The target is a bacterial protein containing an HTH cro/C1-type domain, a small helix-turn-helix fold. The binder is an antibody Fv, and each chain is numbered sequentially from its first residue.

Target sequence: MGLILKNRLKELRARDGINQTELAKLTGVSRQTISLIERGEYTPSVIIAMKVSQVFKESLENVFSLVSTEE

Starting heavy and light chains: VH: EVKLLESGPGLVAPSESLSITCTISGFSLTNSAVSWIRQPPGKGLEWLGVIRGSGSKIFNSLFKSRLSITRDNSKSQVFLEMDSLQTDDTAMYYCAKSNAEIGFDYWGQGTSVTVSS VL: EIVMTQSPKFMSTSIGDRVNITCKATQNIEDDLTWYQQKPGQSPQALIFLASKRVTGVPARFTGSGSGTDFTLTINNVKSEDLADYFCLQDYDGPRTFGSGTKLEIK

Co-folded model of the target and the binder:
């Protein structure tokens, strides 16, 4: 029953030429918080995850996904 | 291997327009942002603008009224257009790939543009 | 726009020397600073990102330090291949802006 929240933040930032500082400003969190989310060390609130997805103009599920740690 | 290559006219008369093509390989234009940067002789680099993987664009406000950036994804090409050139637009013009952390990780070799009567 | 003031403009040094190049920003840019090397006739190559992190493959004699407004690139044990222009880039806000550059020559 292990679930990991994966994200496409690094990929989408490269796609759009946005660094962590710019994403942090646009979503109202610190750059450190963006870094922690990206590395999977901090699970964002639904509000923050939706703001991040809106910056990239992607659906929430296209930016964040749950993956099982089994198999 | 990631590569970018600029191709431009070399010499342009004052008040004319500039068109430069950046041909890329080793990555997709829909997956990375590409910026245009210039370097006047003996001077520092100036960032002109960017086209993002989505196709959206941002321009340096100092040049915004004179610039157009477009692309053709099927040909792997990005285009820079600049209007109303003056002699101080003489520079080496580069296209560069954005990186999520490093700023610009790959640069083209540059194409020299001289604005002279 | 954020202005990056770089010094020195020109430096002549000897093989084995230690060289410091500085960039100062007109406002706090945290650590969103990249150092580039541009060898004669070549396009720029990144050396240091996030003020202090070396790009993979860059020799350990290149180090970056600083945060906020004051940043330093240090080249220890200068080698003949280090002959180049060096400049910084701020990637914090607004139009990306570069330092004016430092030409490093080897005696």
């Amino acid at each position: 029953m292990g679930l990991i929240l994966k994200n496409r933040l690094k990929e989408l930032r490269a796609r759009d030429g946005i660094n962590q500082t710019e994403l942090a400003k646009l979503t109202g969190v610190s750059r450190q918080t963006i870094s922690l989310i990206e590395r999977g060390e901090y699970t964002p609130s639904v509000i923050i995850a939706m703001k991040v997805s809106q910056v990239f103009k992607e659906s929430l599920e296209n930016v964040f996904s749950l993956v099982s740690t089994e198999e | 291997e990631v590569k970018l290559l600029e191709s431009g006219p070399g010499l342009v008369a004052p008040s004319e327009s500039l068109s430069i093509t950046c041909t890329i390989s080793g990555f997709s234009l829909t997956n990375s942002a590409v910026s245009w940067i210039r370097q006047p002789p003996g001077k520092g680099l100036e960032w002109l603008g960017v086209i993002r993987g989505s196709g959206s664009k941002i321009f340096n406000s100092l040049f915004k009224s004179r610039l157009s950036i477009t692309r053709d994804n099927s040909k792997s090409q990005v285009f820079l257009e600049m209007d109303s050139l003056q002699t101080d637009d003489t520079a080496m013009y580069y296209c560069a790939k954005s990186n999520a952390e490093i700023g610009f990780d790959y640069w083209g070799q540059g194409t020299s543009v001289t604005v002279s009567s | 726009e954020i202005v990056m003031t770089q010094s020195p403009k020109f430096m002549s040094t000897s093989i084995g020397d230690r060289v410091n190049i500085t960039c100062k920003a007109t406002q706090n840019i945290e650590d969103d600073l990249t150092w580039y090397q541009q060898k004669p006739g070549q396009s720029p190559q990144a050396l240091i990102f996030l003020a202090s992190k070396r790009v993979t493959g860059v020799p350990a004699r290149f180090t970056g330090s600083g945060s906020g407004t004051d940043f330093t690139l240090t080249i220890n044990n200068v080698k003949s291949e280090d002959l180049a222009d060096y400049f910084c880039l701020q990637d914090y806000d607004g139009p990306r802006t570069f330092g004016s550059g430092t030409k490093l020559e080897i005696k």

The site of interest includes target R13, A14, R15, D16, T21, E22, K25, R31 and F56 in helices, and G17, I18, N19 and K57 in loops. All structures and outcomes here are computed, and none has been checked by experiment. Each variant is built on and compared with the working design, the best one so far. Binder residues are labelled heavy or light.

## Variant 1: heavy S32A

Heavy S32A, in CDR-H1, ranks better and becomes the working design. The starting antibody has no reliable placement on the target, whereas this variant settles with heavy A32 just grazing target A14 and R15. So light a contact hardly explains the gain, though removing the hydroxyl may help the loop sit against the helix.

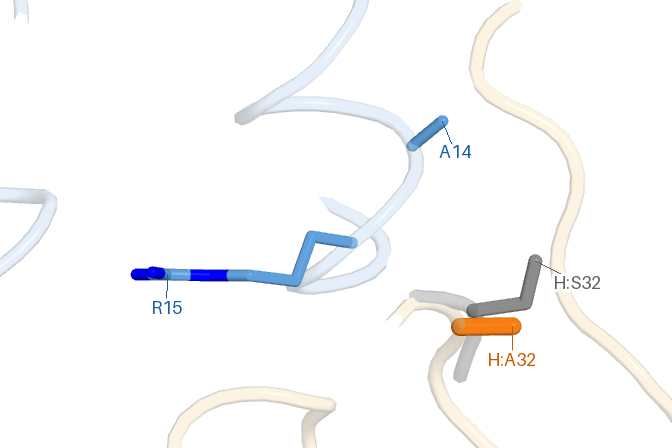
Heavy S32A near target A14 and R15, with the old side chain gray, the new one orange and target residues blue. The close-ups each come from a single predicted structure, whose polar contacts are dashed; a bond that most other predictions lack is treated as absent in the text.

## Variant 2: heavy S54A

The predicted effect of heavy S54A, in CDR-H2, is negative. Heavy S54 hydrogen-bonds to target D16 through its backbone, and with alanine the model cannot place the antibody with confidence. Alanine has the same backbone atoms, so the hydroxyl may matter indirectly, perhaps by supporting the turn.

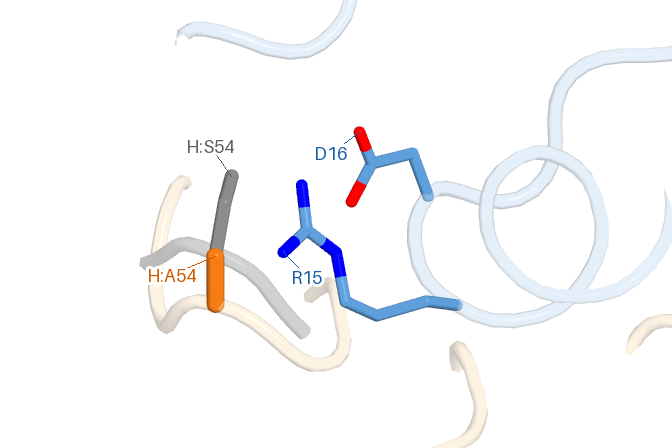
Heavy S54A with target R15 and D16.

## Variant 3: heavy A33K

With heavy A33K, in CDR-H1, the antibody is much less likely to bind, by the model. Heavy A33 makes a main-chain hydrogen bond with the backbone of target R15 and rests against D16. Lysine leaves the docking uncertain. Although its charge complements D16, there is probably no room for a long side chain where the backbones come so close.

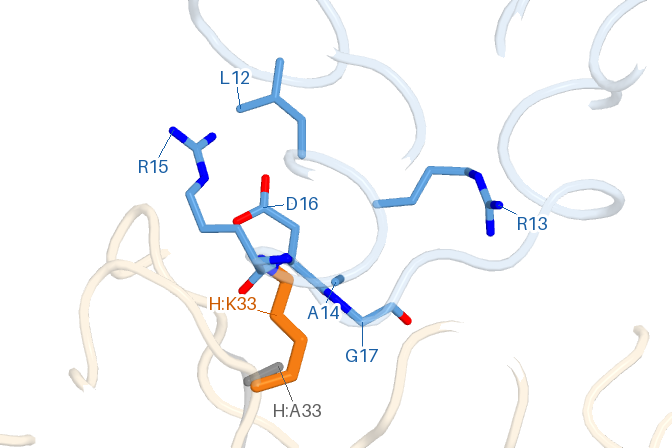
Heavy A33K, overlaid on the earlier design's pose, with target residues L12 through G17.

## Variant 4: heavy R52I

Heavy R52I, in CDR-H2, ranks far worse. The arginine hydrogen-bonds to the backbone of target D16, lies against D16 and I18, and forms a salt bridge with E22. No dependable complex emerges with isoleucine. Its short, branched hydrocarbon might suit I18, but it cannot supply the polar interactions that this acidic patch seems to need.

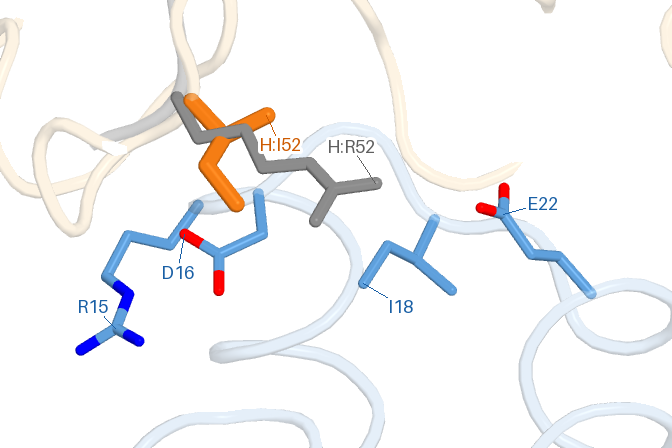
Heavy R52I, overlaid on the earlier design's pose, with target R15, D16, I18 and E22.

## Variant 5: light D32M

Light D32M, in CDR-L1, is inferior by the score. Light D32 sits against target T21, hydrogen-bonds to it and forms a salt bridge with target R31. With methionine the binding mode is unresolved, plausibly because an uncharged, largely nonpolar side chain cannot stand in for a carboxylate between these polar partners.

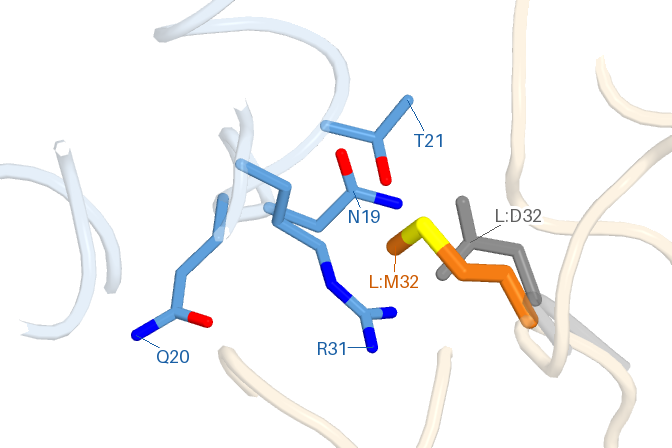
Light D32M, overlaid on the earlier design's pose, with target N19, Q20, T21 and R31.

## Variant 6: heavy S54Q/A100Y, light Y92W

Heavy S54Q/A100Y with light Y92W has a strongly negative predicted effect. In the working design, heavy S54 bonds to target D16, and heavy A100 in CDR-H3 nestles against target R13 and A14, with a backbone hydrogen bond to R13. Light Y92 in CDR-L3 covers target T21 and K25, its backbone bonding to K25. The variant has no trustworthy pose. Every new side chain is larger, so crowding is plausible, but none can be singled out.

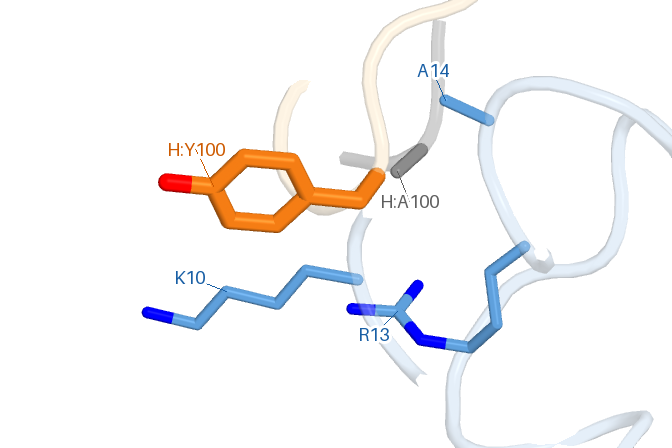
Heavy A100Y with target K10, R13 and A14.

## Variant 7: heavy N99H, light E30L/D91N

Heavy N99H with light E30L/D91N ranks far better, and all three substitutions enter the working design. Heavy position 99, in CDR-H3, has no consistent target contact before or after. In CDR-L1, light E30 only brushes target T21, while leucine brushes both T21 and target R31. In CDR-L3, light N91 keeps the backbone hydrogen bond to target N19 but lacks the aspartate's side-chain bond.

Elsewhere, the backbone of heavy G53 gains a hydrogen bond to target D16. Heavy R52 loses its salt bridge with target E22, and heavy A100 loses its bond to target R13 and its packing against A14. These mixed changes do not account for so large a gain. Removing two negative charges may help, but the credit belongs to the set.

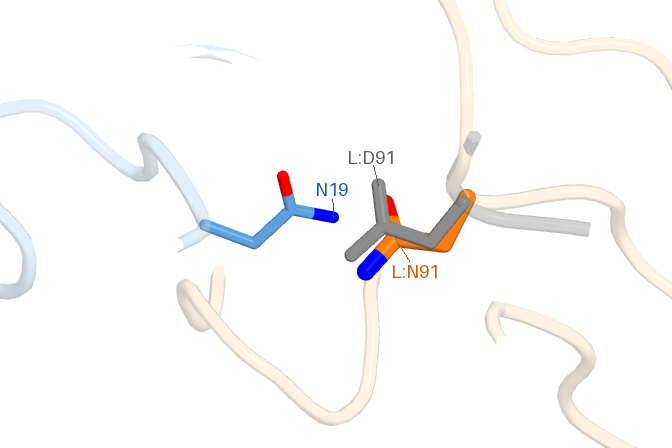
Light D91N with target N19.

## Variant 8: heavy S54E/A100S, light Y92Q

Heavy S54E/A100S with light Y92Q is far inferior by the score. The original residues provide the heavy S54 bond to target D16, heavy A100 packing against target R13 and G17, and the light Y92 contacts with target T21 and K25. The model finds no convincing arrangement for the variant. Glutamate could repel D16, and glutamine lacks tyrosine's broad ring, though the contributions cannot be separated.

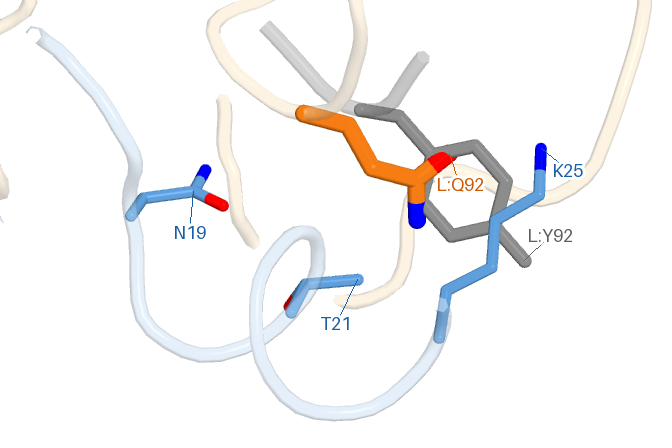
Light Y92Q with target N19, T21 and K25.

## Variant 9: heavy S54T, light L30W/Y92F

The combination of heavy S54T and light L30W/Y92F is much less likely to bind, by the model. Heavy T54 only skims target R15 and D16, without the serine's backbone bond, and heavy A33 and G53 lose their packing and hydrogen bond to D16, respectively. Light F92 still lies against target T21 but gives up K25. Light W30 grazes target R31 and no longer reaches T21. Both chains loosen their hold, even though two of the substitutions look conservative.

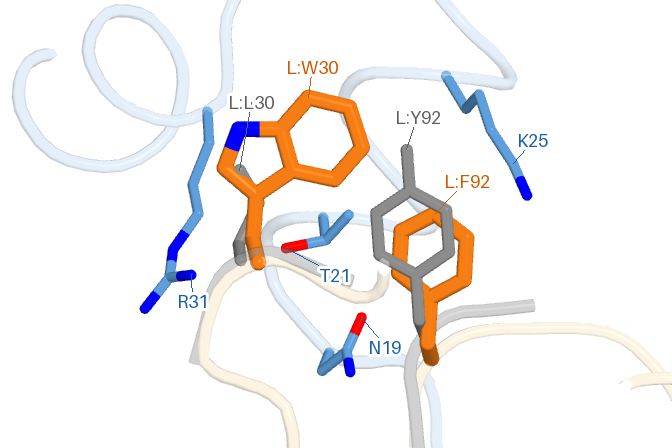
Light Y92F and L30W with target N19, T21, K25 and R31.

## Variant 10: heavy R52K

Heavy R52K ranks worse. Lysine still leans on target D16, but the arginine's hydrogen bond to the D16 backbone and its packing against I18 disappear, as does the bond from heavy G53 to D16. Since the charge is preserved, this position appears to need the flat, hydrogen-bonding guanidinium group as well.

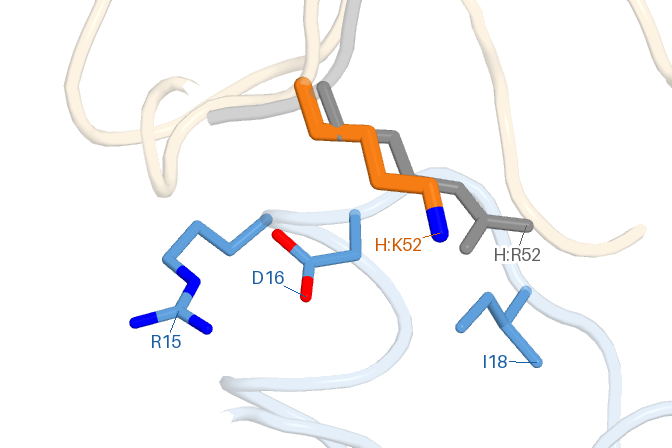
Heavy R52K with target R15, D16 and I18.

## Variant 11: heavy R52G, light D32G/R96L

For heavy R52G with light D32G/R96L, the predicted effect is strongly negative. The substitutions remove the side chains that join heavy R52 to target D16 and I18, light D32 to target T21 and R31, and light R96, in CDR-L3, to target E22 by a salt bridge. No clear docking remains. The first two positions already fare poorly when changed alone, so this says little about light R96 itself.

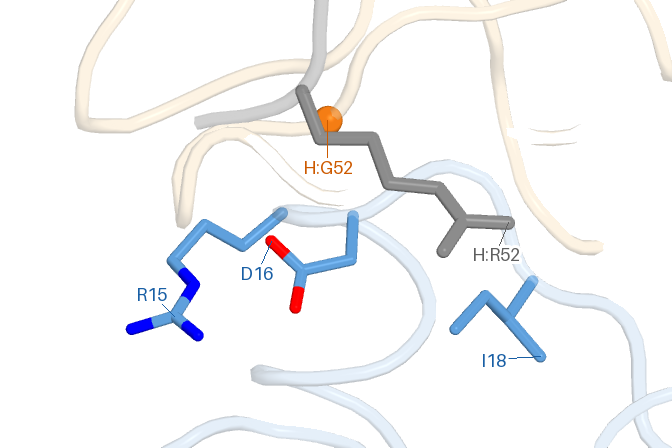
Heavy R52G with target R15, D16 and I18.

## Variant 12: heavy A100N, light N91D/Y92D

Heavy A100N with light N91D/Y92D ranks far worse. Heavy N100 gains a backbone bond to target R13 and packs against R13 and A14 in place of R13 and G17. Light D91 recovers the side-chain bond to target N19, and heavy R52 again pairs with target E22. Light D92 forms a salt bridge with target K25, but light D93 loses its own, and the tyrosine's packing and backbone bond are gone.

The new polar contacts evidently do not compensate. Losing the ring or clustering three aspartates in CDR-L3 could be responsible, but neither is tested alone.

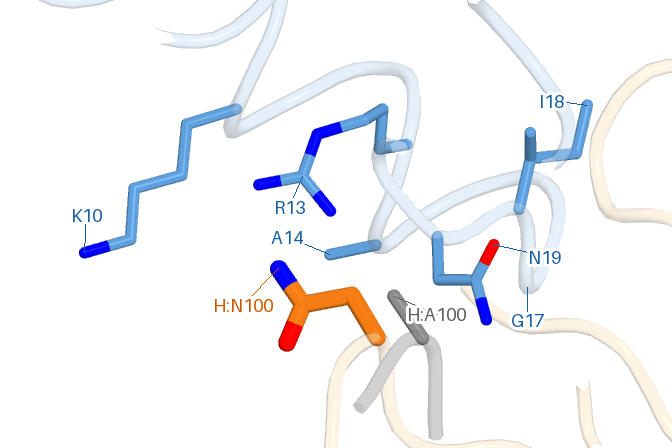
Heavy A100N with target K10, R13, A14, G17, I18 and N19.

## Variant 13: heavy G53L/S54Y, light D32Y

By the score, heavy G53L/S54Y with light D32Y is far inferior. The backbone of heavy G53 bonds to the target R15 backbone and to D16, and heavy S54 also bonds to D16. Light D32 engages target T21 and R31. The variant cannot be placed reliably. Bulky residues may disrupt the close approach of CDR-H2, while losing the light-chain carboxylate probably adds to the cost.

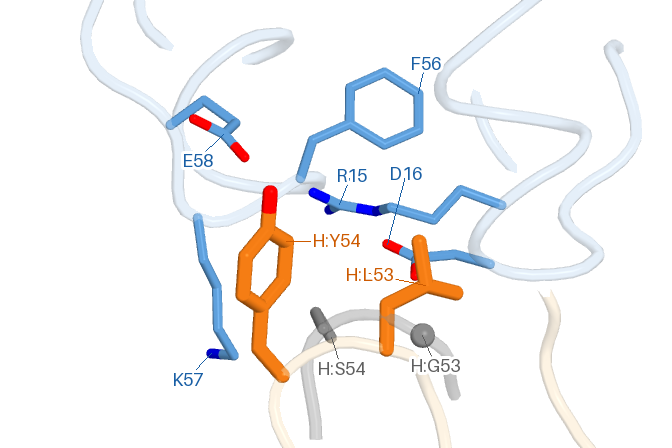
Heavy S54Y and G53L, overlaid on the earlier design's pose, with target R15, D16, F56, K57 and E58.

## Variant 14: light P95Q

Light P95Q, in CDR-L3, has a positive predicted effect and joins the working design. Neither proline nor glutamine makes lasting contact with the target. However, neighbouring light R96 gains a hydrogen bond to the backbone of target G17, and heavy R52 trades its bond to the target D16 backbone for a salt bridge with E22. Releasing proline's backbone constraint may let the loop present light R96 more favorably.

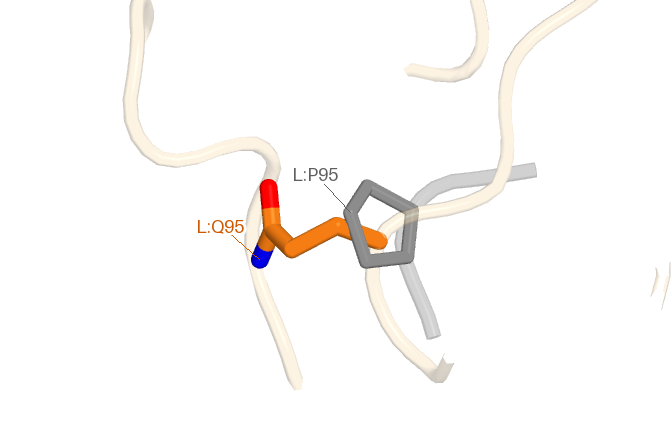
Light P95Q, with no target residue close enough to be drawn.

## Variant 15: light G94A

Light G94A, in CDR-L3, ranks about the same and is not kept. Glycine and alanine both lie at the fringe of target E22. Heavy R52 regains its bond to the target D16 backbone while light R96 loses its bond to target G17, an exchange that may roughly cancel.

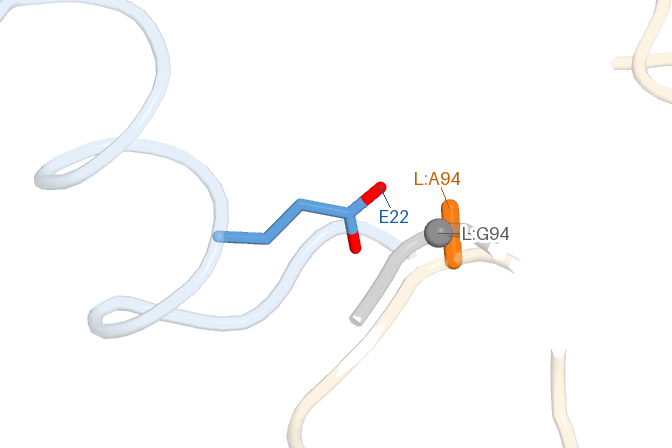
Light G94A with target E22.

## Variant 16: light D32S

Light D32S makes the antibody less likely to bind, by the model. The aspartate now hydrogen-bonds to target N19 and T21 and pairs with target R31. Serine only faintly contacts N19 and T21, and light L30 also loses its packing against target R31. A new backbone bond from light G94 to target E22 does not make up the difference. As with methionine, the missing carboxylate is the likely cause.

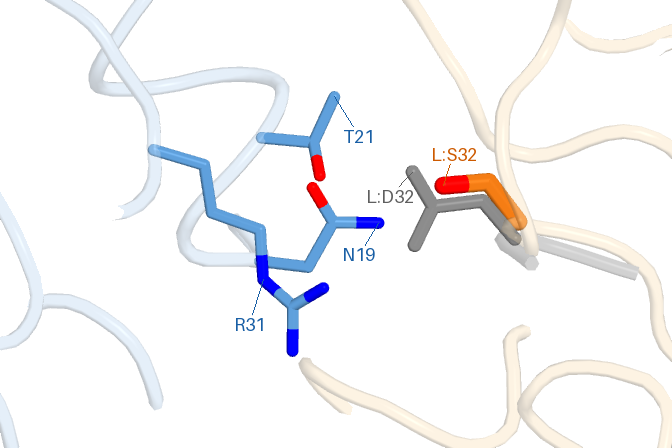
Light D32S with target N19, T21 and R31.

## Variant 17: light G94N

The predicted effect of light G94N is neutral, and glycine stays. Asparagine is likewise in only marginal contact with target E22. Again heavy R52 gains the bond to the target D16 backbone and light R96 loses the one to target G17. The position seems to tolerate a modest side chain without profiting from it.

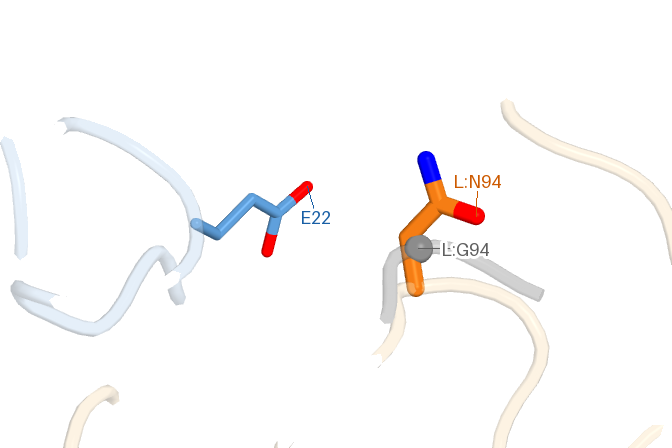
Light G94N with target E22.

## Variant 18: light D31N

Light D31N, in CDR-L1, is comparable by the score and is not adopted. The aspartate's salt bridge with target R31 becomes a hydrogen bond from asparagine. A neutral polar partner appears sufficient here, perhaps because light D32 still offers that arginine a negative charge.

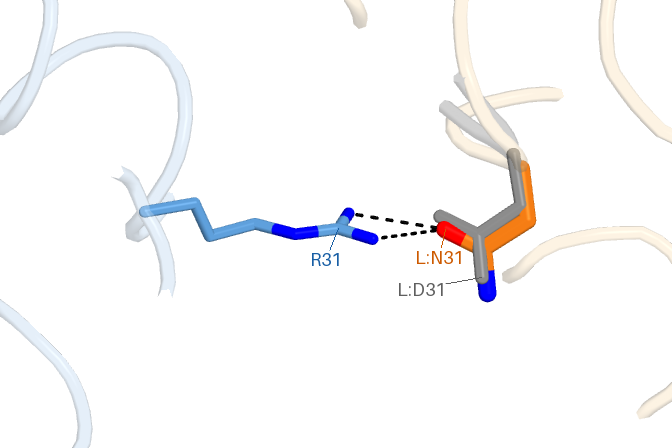
Light D31N with target R31.

## The resulting design

The best design is variant 14, carrying heavy S32A/N99H and light E30L/D91N/P95Q. It ranks far better than the start and has a confidently predicted interface.

Final heavy and light chains: VH: EVKLLESGPGLVAPSESLSITCTISGFSLTNAAVSWIRQPPGKGLEWLGVIRGSGSKIFNSLFKSRLSITRDNSKSQVFLEMDSLQTDDTAMYYCAKSHAEIGFDYWGQGTSVTVSS VL: EIVMTQSPKFMSTSIGDRVNITCKATQNILDDLTWYQQKPGQSPQALIFLASKRVTGVPARFTGSGSGTDFTLTINNVKSEDLADYFCLQNYDGQRTFGSGTKLEIK

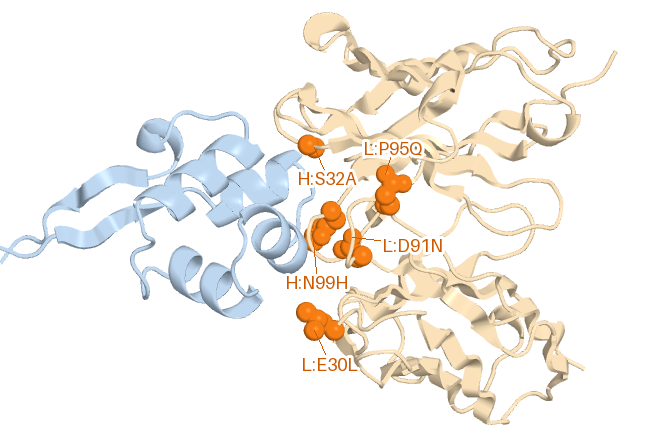
The whole final complex, with the target pale blue, the binder pale orange and side chains that differ from the start as orange spheres.

## What this target wants from a binder

The predictions favor a close backbone fit around target R15 and D16, made by small residues at heavy A33, G53 and S54. Beside them, heavy position 52 prefers arginine, which lies across target D16 and I18 and pairs with E22. At the edges, heavy A100 meets target G17, heavy E101 pairs with target R13, and heavy S56 rests against target K57, although these contacts are not tested singly.

On the light chain, the predictions favor aspartate at position 32, where it links target N19, T21 and R31. Light L30 and D31 also engage target R31, and asparagine serves equally well at light position 31. In CDR-L3, light N91 bonds to target N19, light Y92 covers target T21 and K25, light D93 pairs with K25, and light R96 reaches target G17 and E22. Tyrosine is the safer choice at light position 92, though its replacements all come with other substitutions.

The model disfavors a long side chain at heavy position 33, replacement of heavy R52 even by lysine, loss of the heavy S54 serine, and a neutral residue at light position 32. The predicted gains come from keeping these residues and adjusting their neighbours, as with alanine at heavy position 32 and glutamine at light position 95.